Biochemist: The target is ribosomal RNA large subunit methyltransferase H.

Target sequence: MQITLLAVGKCRKPYLKEGVSDYVDRIRRYASLEHIEVREEPTPGKGAAGNALCRDILRRLPKNAFIVALDPAGASCSSDGLARRIQRTGLEGIGRIAFVVGGPSGLSSRVIRCADWRLSLSSFTFPHEIARLVLLEQIYRAFTIIRGEPYHR

Starting minibinder: SSAEFRRRAAELRIRILREYRAEMRALKAEFREKKREIRANAKSKEEAAELIDDYKDEYKMWVQQAKLRKRGKLNYNKYELSQRLEAAAQ

Predicted structure:
């Protein structure tokens, strides 16, 4: 199984960068992981300027991947549910899952429309950098569940 | 029974393909409508062509994901049938 994490914006706070790096390294013990950061536009605009981020995301999304978009309006699941989805995607003959995480403004409807699964991490609202860290922890947790390793209780 | 498992898998296969064909027809119709809208509202033929090319990239992605979902559902249907037949034989 191959994982792509496509996130809008850089992780700027040192403690979040360390946390992200830690879980990226942990996930890489189970799967190849590609971490792509797409530049957040300094001034959101309409027309061509507003479309540039969306086009960049769509261009960078891997081909033939199951696409999960983080969306507050999406469906929730348990840690076991995420593990089951990852496992089922492999049984479907799909070798890559791409997780897409928006910036402060969220993901555009054009990007969400490409998703095979719209996932809500929680009924709570998280800052985008914290949402990225939480997602990475949950992906790691899902792999420990799949492998039967002592982490998920 | 194994005959019942096979019958249910065949019915699901037909439903998966029917849903896929309906989705593909809808995507094609939507693309045609969007092209007409762009041509009607664009400031020039050059702008219209650029906007259509941008939309075409999105359209291709939606078509790709529809194909991926159909293939995944068909593969999983076969996997589940295999598991049910194996369990019934034990």

Structural biologist: All structures and binding effects here are computed, not measured, and may be mistaken.

Biochemist: What happens with E30->K/D54->E/G72->L/N75->Q?

Structural biologist: Binder E30 and D54 form salt bridges with target R113 and R55, respectively. G72 grazes target E92 and I94, and N75 hydrogen-bonds to that glutamate's backbone. This candidate is predicted to diminish binding greatly. No reliable pose emerges, so the cause is unclear, though charge reversal at 30 or crowding at 72 could contribute.

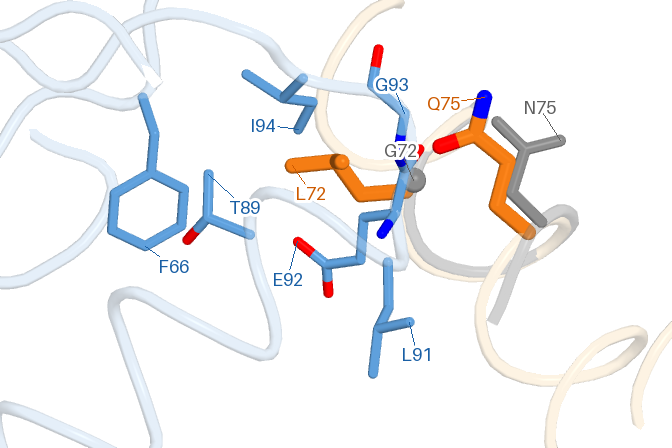
N75->Q/G72->L is overlaid on the starting pose near target E92 and I94, with old side chains gray, new ones orange and target residues blue. Here and below, any dashes link polar atoms that lie close in one sampled model; the discussion ignores those that don't recur across predictions.

Biochemist: And W62->R?

Structural biologist: Binder W62 rests against target R113 and C114. The replacement is predicted to boost binding and becomes the running best. Arginine keeps both contacts, despite sharing R113's charge. Target R113 switches its salt bridge from binder E30 to E58, while binder D54 gains a salt bridge and backbone hydrogen bond with target R110. These rearrangements may outweigh the repulsion.

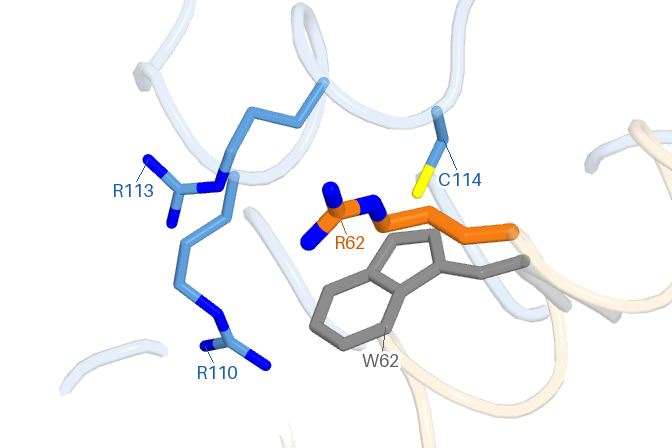
W62->R is shown with target R110, R113 and C114.

Biochemist: What about D53->A?

Structural biologist: Binder D53 has no lasting contact with the target. Predicted binding is essentially unchanged, so aspartate stays. Alanine finds no partner either, which probably explains the indifference.

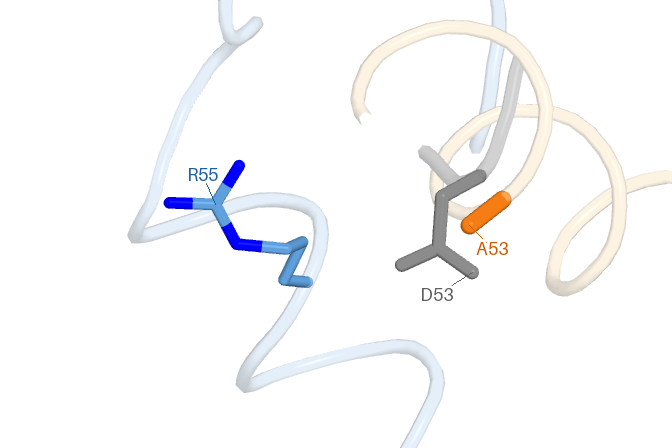
D53->A appears with target R55.

Biochemist: How does E50->R/Y55->L/E58->M/L68->R fare?

Structural biologist: Binder E50 has no steady partner, Y55 brushes target R110, E58 pairs with target R110 and R113, and L68 nestles against target N64, A65 and I94. Together, the replacements are predicted to diminish binding sharply. Positions 50 and 55 make no steady contact, and M58 touches target R110 and C114 without the salt bridges. R68 keeps leucine's neighbors and bonds to target D116 and the A65 backbone. Losing the acid at 58 or partly burying a charge at 68 may cost more than those bonds return.

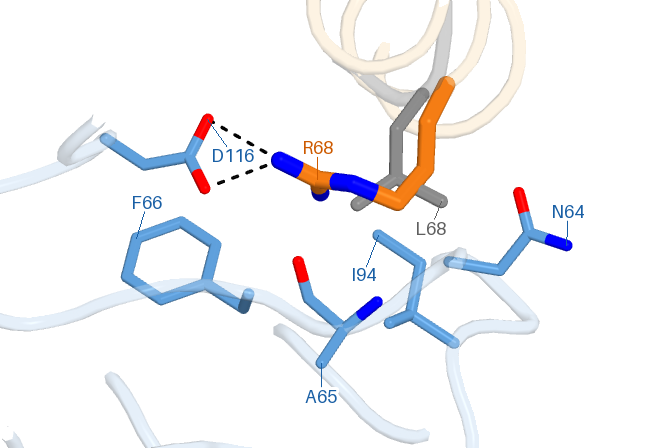
L68->R is drawn among target N64, A65, I94 and D116.

Biochemist: What of L51->I/Q65->M/L68->K/R69->D?

Structural biologist: Binder L51 lacks steady contacts. Q65 touches target I67 and hydrogen-bonds to the target's A65 backbone and D116. L68 lies against target N64, A65 and I94, and R69 pairs with target D116. Binding is predicted to diminish greatly. I51 stays unengaged, M65 meets target C114, A115 and D116 without hydrogen bonds, and D69 loses contact. K68 bonds to the target's A65 backbone and D116, but apparently cannot compensate for the disrupted polar network.

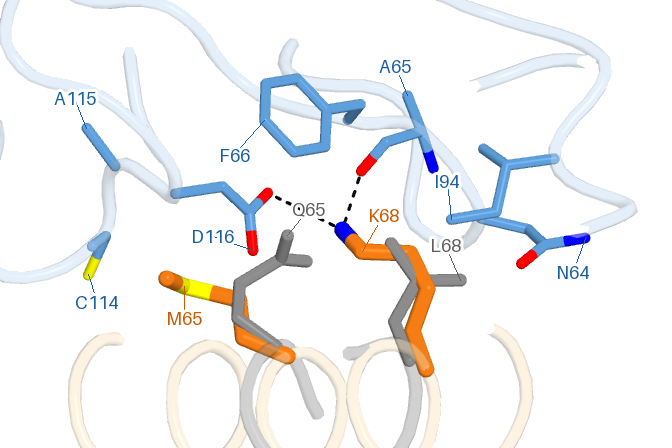
L68->K/Q65->M is shown with target A65, I94, C114 and D116.

Biochemist: And D54->R?

Structural biologist: Binder D54 forms salt bridges with target R55 and R110. This replacement alone is predicted to diminish binding severely. Arginine loses both bridges and lies against target R55, probably turning attraction into repulsion. Farther away, binder Q65 loses its hydrogen bond to target D116.

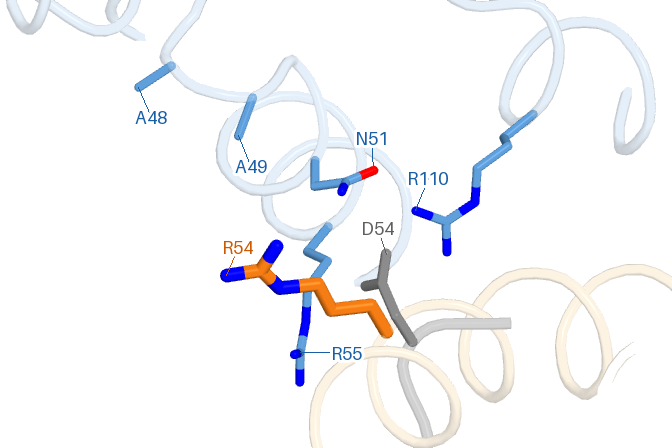
D54->R appears with target N51, R55 and R110.

Biochemist: What does Y55->N/D57->I/M61->F/K78->R do?

Structural biologist: Binder Y55 skims target R110, D57 skims target R55 and L58, M61 contacts target L61 and C114, and K78 has no steady partner. The candidate is predicted to boost binding, and all four replacements enter the running best. I57 leans on target R55, and F61 spans target L58, L61, I67 and C114, while N55 and R78 are unengaged. Fuller hydrophobic packing plausibly offsets binder D54's lost bonds to target R110, though no single replacement can be credited.

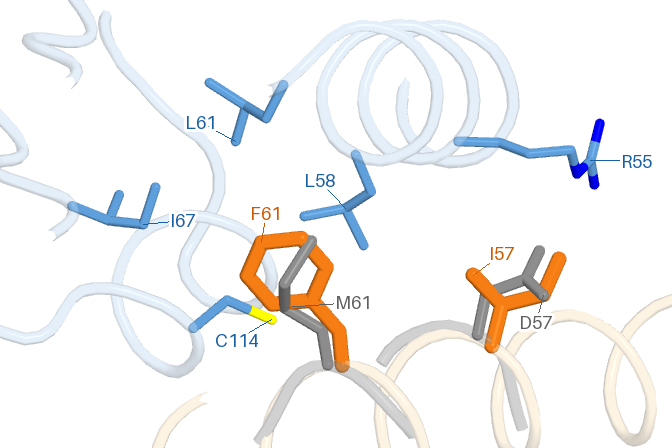
M61->F/D57->I is drawn with target R55, L58, L61, I67 and C114.

Biochemist: How about S1->G/I57->L/F61->L/E86->K?

Structural biologist: Binder S1 and E86 make no stable contacts, I57 touches target R55, and F61 covers that hydrophobic patch. Predicted binding holds level, and the running best stands. Leucine at 61 reaches only target L58 and C114, but binder L57 adds target L58 and binder Q65 regains target I67, perhaps compensating.

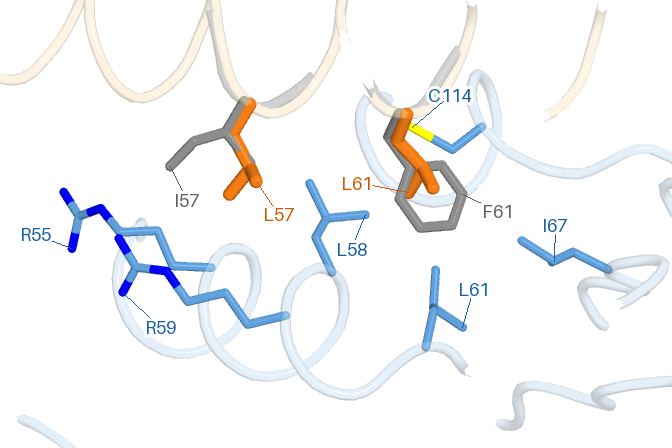
F61->L/I57->L is shown with target R55, L58, I67 and C114.

Biochemist: And N75->S?

Structural biologist: Binder N75 touches target E92 and hydrogen-bonds to its backbone. Little change in binding is predicted, so asparagine remains. Serine keeps the contact without the bond, suggesting that bond contributes little.

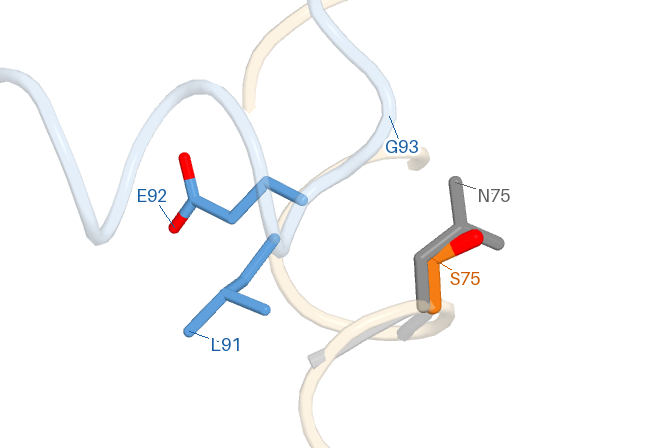
N75->S appears beside target L91, E92 and G93.

Biochemist: What comes of E50->K?

Structural biologist: In the running best, binder E50 just grazes target R55. Binding is predicted to stay about the same, and lysine is not adopted. It only brushes target A48 and R55, probably too lightly for its charge to matter.

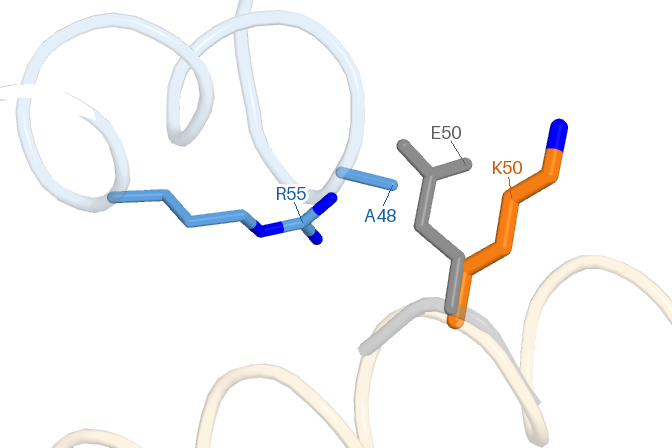
E50->K is drawn with target A48 and R55.

Biochemist: What about Q65->A?

Structural biologist: Binder Q65 hydrogen-bonds to the target's A65 backbone and D116. Alanine is predicted to diminish binding greatly. It scarcely reaches target D116, and binder E58 also loses its packing against target R110. Glutamine's length and polar tip appear to anchor this part of the helix.

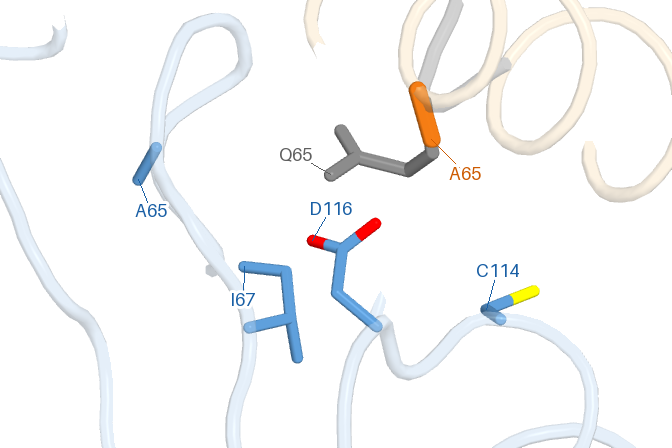
Q65->A is shown with target A65, I67, C114 and D116.

Biochemist: And E50->F/L51->V/D54->E/Y76->Q?

Structural biologist: Binder E50 and L51 lightly touch target R55 and N51, respectively. D54 pairs with target R55, and Y76 lies across target R88, L91 and E92. This combination is predicted to diminish binding. F50 and V51 make no steady contact, while E54 keeps the salt bridge and adds target N51. Q76 only skims tyrosine's former partners, making lost aromatic packing a plausible but unisolated cause.

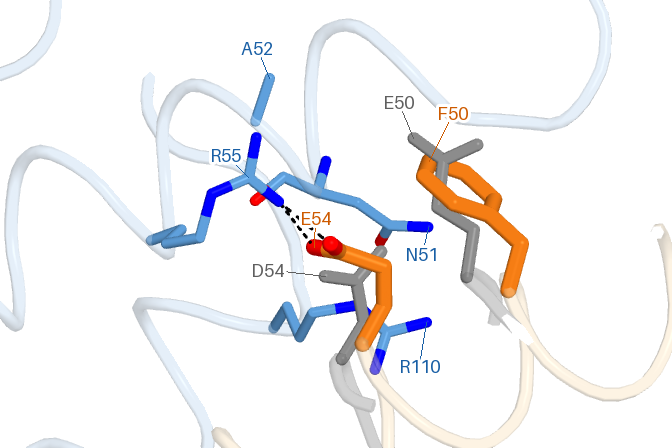
D54->E/E50->F appears with target N51, R55 and R110.

Biochemist: How does E50->A/F61->Y/L68->N/G72->K turn out?

Structural biologist: Binder E50 grazes target R55, F61 covers the patch around target I67, L68 meets target N64, A65 and I94, and G72 skims target E92 and I94. The predictions have binding diminishing steeply. Without a trustworthy pose, contacts cannot explain it, though polar groups at 61 and 68 or bulk at 72 may fit poorly.

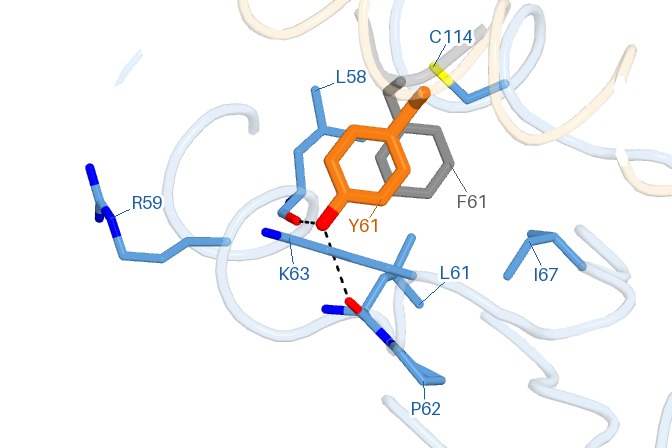
F61->Y is drawn with target L58, L61, I67 and C114.

Biochemist: What happens with R71->L?

Structural biologist: Binder R71 has only glancing contact with target N64 and E92. Predicted binding hardly moves, so arginine stays. Leucine merely brushes target E92, consistent with a peripheral position.

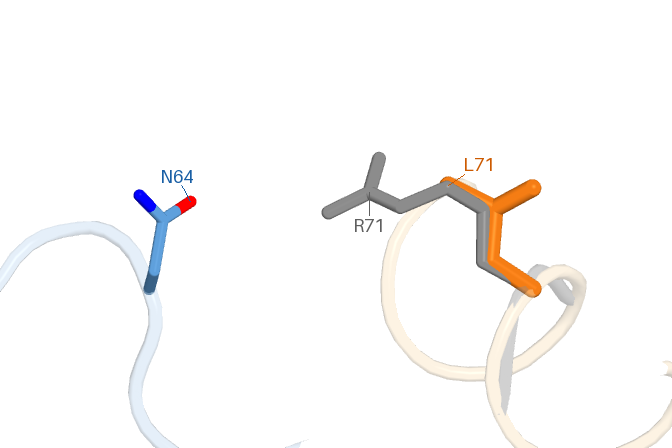
R71->L is shown with target N64.

Biochemist: And F61->L by itself?

Structural biologist: Binder F61 touches target L58, L61, I67 and C114. Binding is expected to remain similar, and phenylalanine is retained. Leucine keeps only target C114, but binder I57 shifts from target R55 to L58, and binder Q65 picks up target I67. Neighbors seem able to share the packing, so the ring looks dispensable.

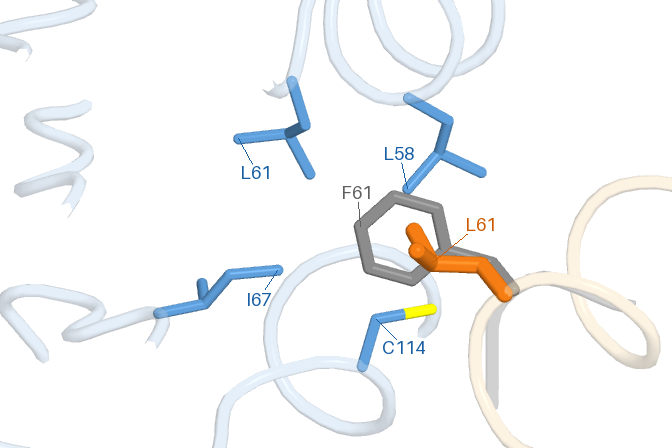
F61->L appears with target L58, L61, I67 and C114.

Biochemist: Which design is best overall?

Structural biologist: The one carrying Y55->N/D57->I/M61->F/W62->R/K78->R, which together are predicted to boost binding greatly over the start.

Its sequence: SSAEFRRRAAELRIRILREYRAEMRALKAEFREKKREIRANAKSKEEAAELIDDNKIEYKFRVQQAKLRKRGKLNYNRYELSQRLEAAAQ

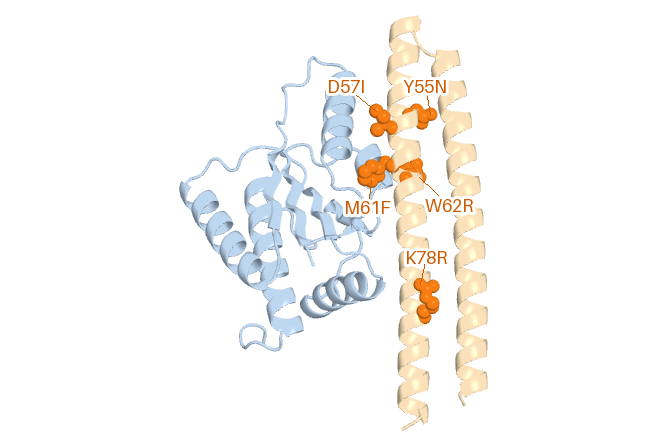
The whole final complex shows the target in pale blue and the binder in pale orange, with side chains that differ from the start as orange spheres.

Biochemist: What does this target want from a binder?

Structural biologist: The predictions favor an interface carried by the binder's second helix. Acids at 54 and 58 complement target R55, R110 and R113, although arginine is preferred to tryptophan at 62. Isoleucine or leucine at 57 and phenylalanine or leucine at 61 suit the surface around target L58 and C114. Binder Q65 bonds to the target's A65 backbone and joins binder R69 in holding target D116. Farther along, binder L68 covers target I94, and binder Y76 and Y79 rest on target L91.

Binder positions 50, 53, 71 and 75 tolerate the single replacements tried. The clearest things to avoid are a positive charge at 54 and trimming Q65 to alanine. Less certainly, since they occur only in combinations, the predictions disfavor removing the acid at 58, polar or charged residues at 68, an acid at 69, bulk at 72 and losing the ring at 76.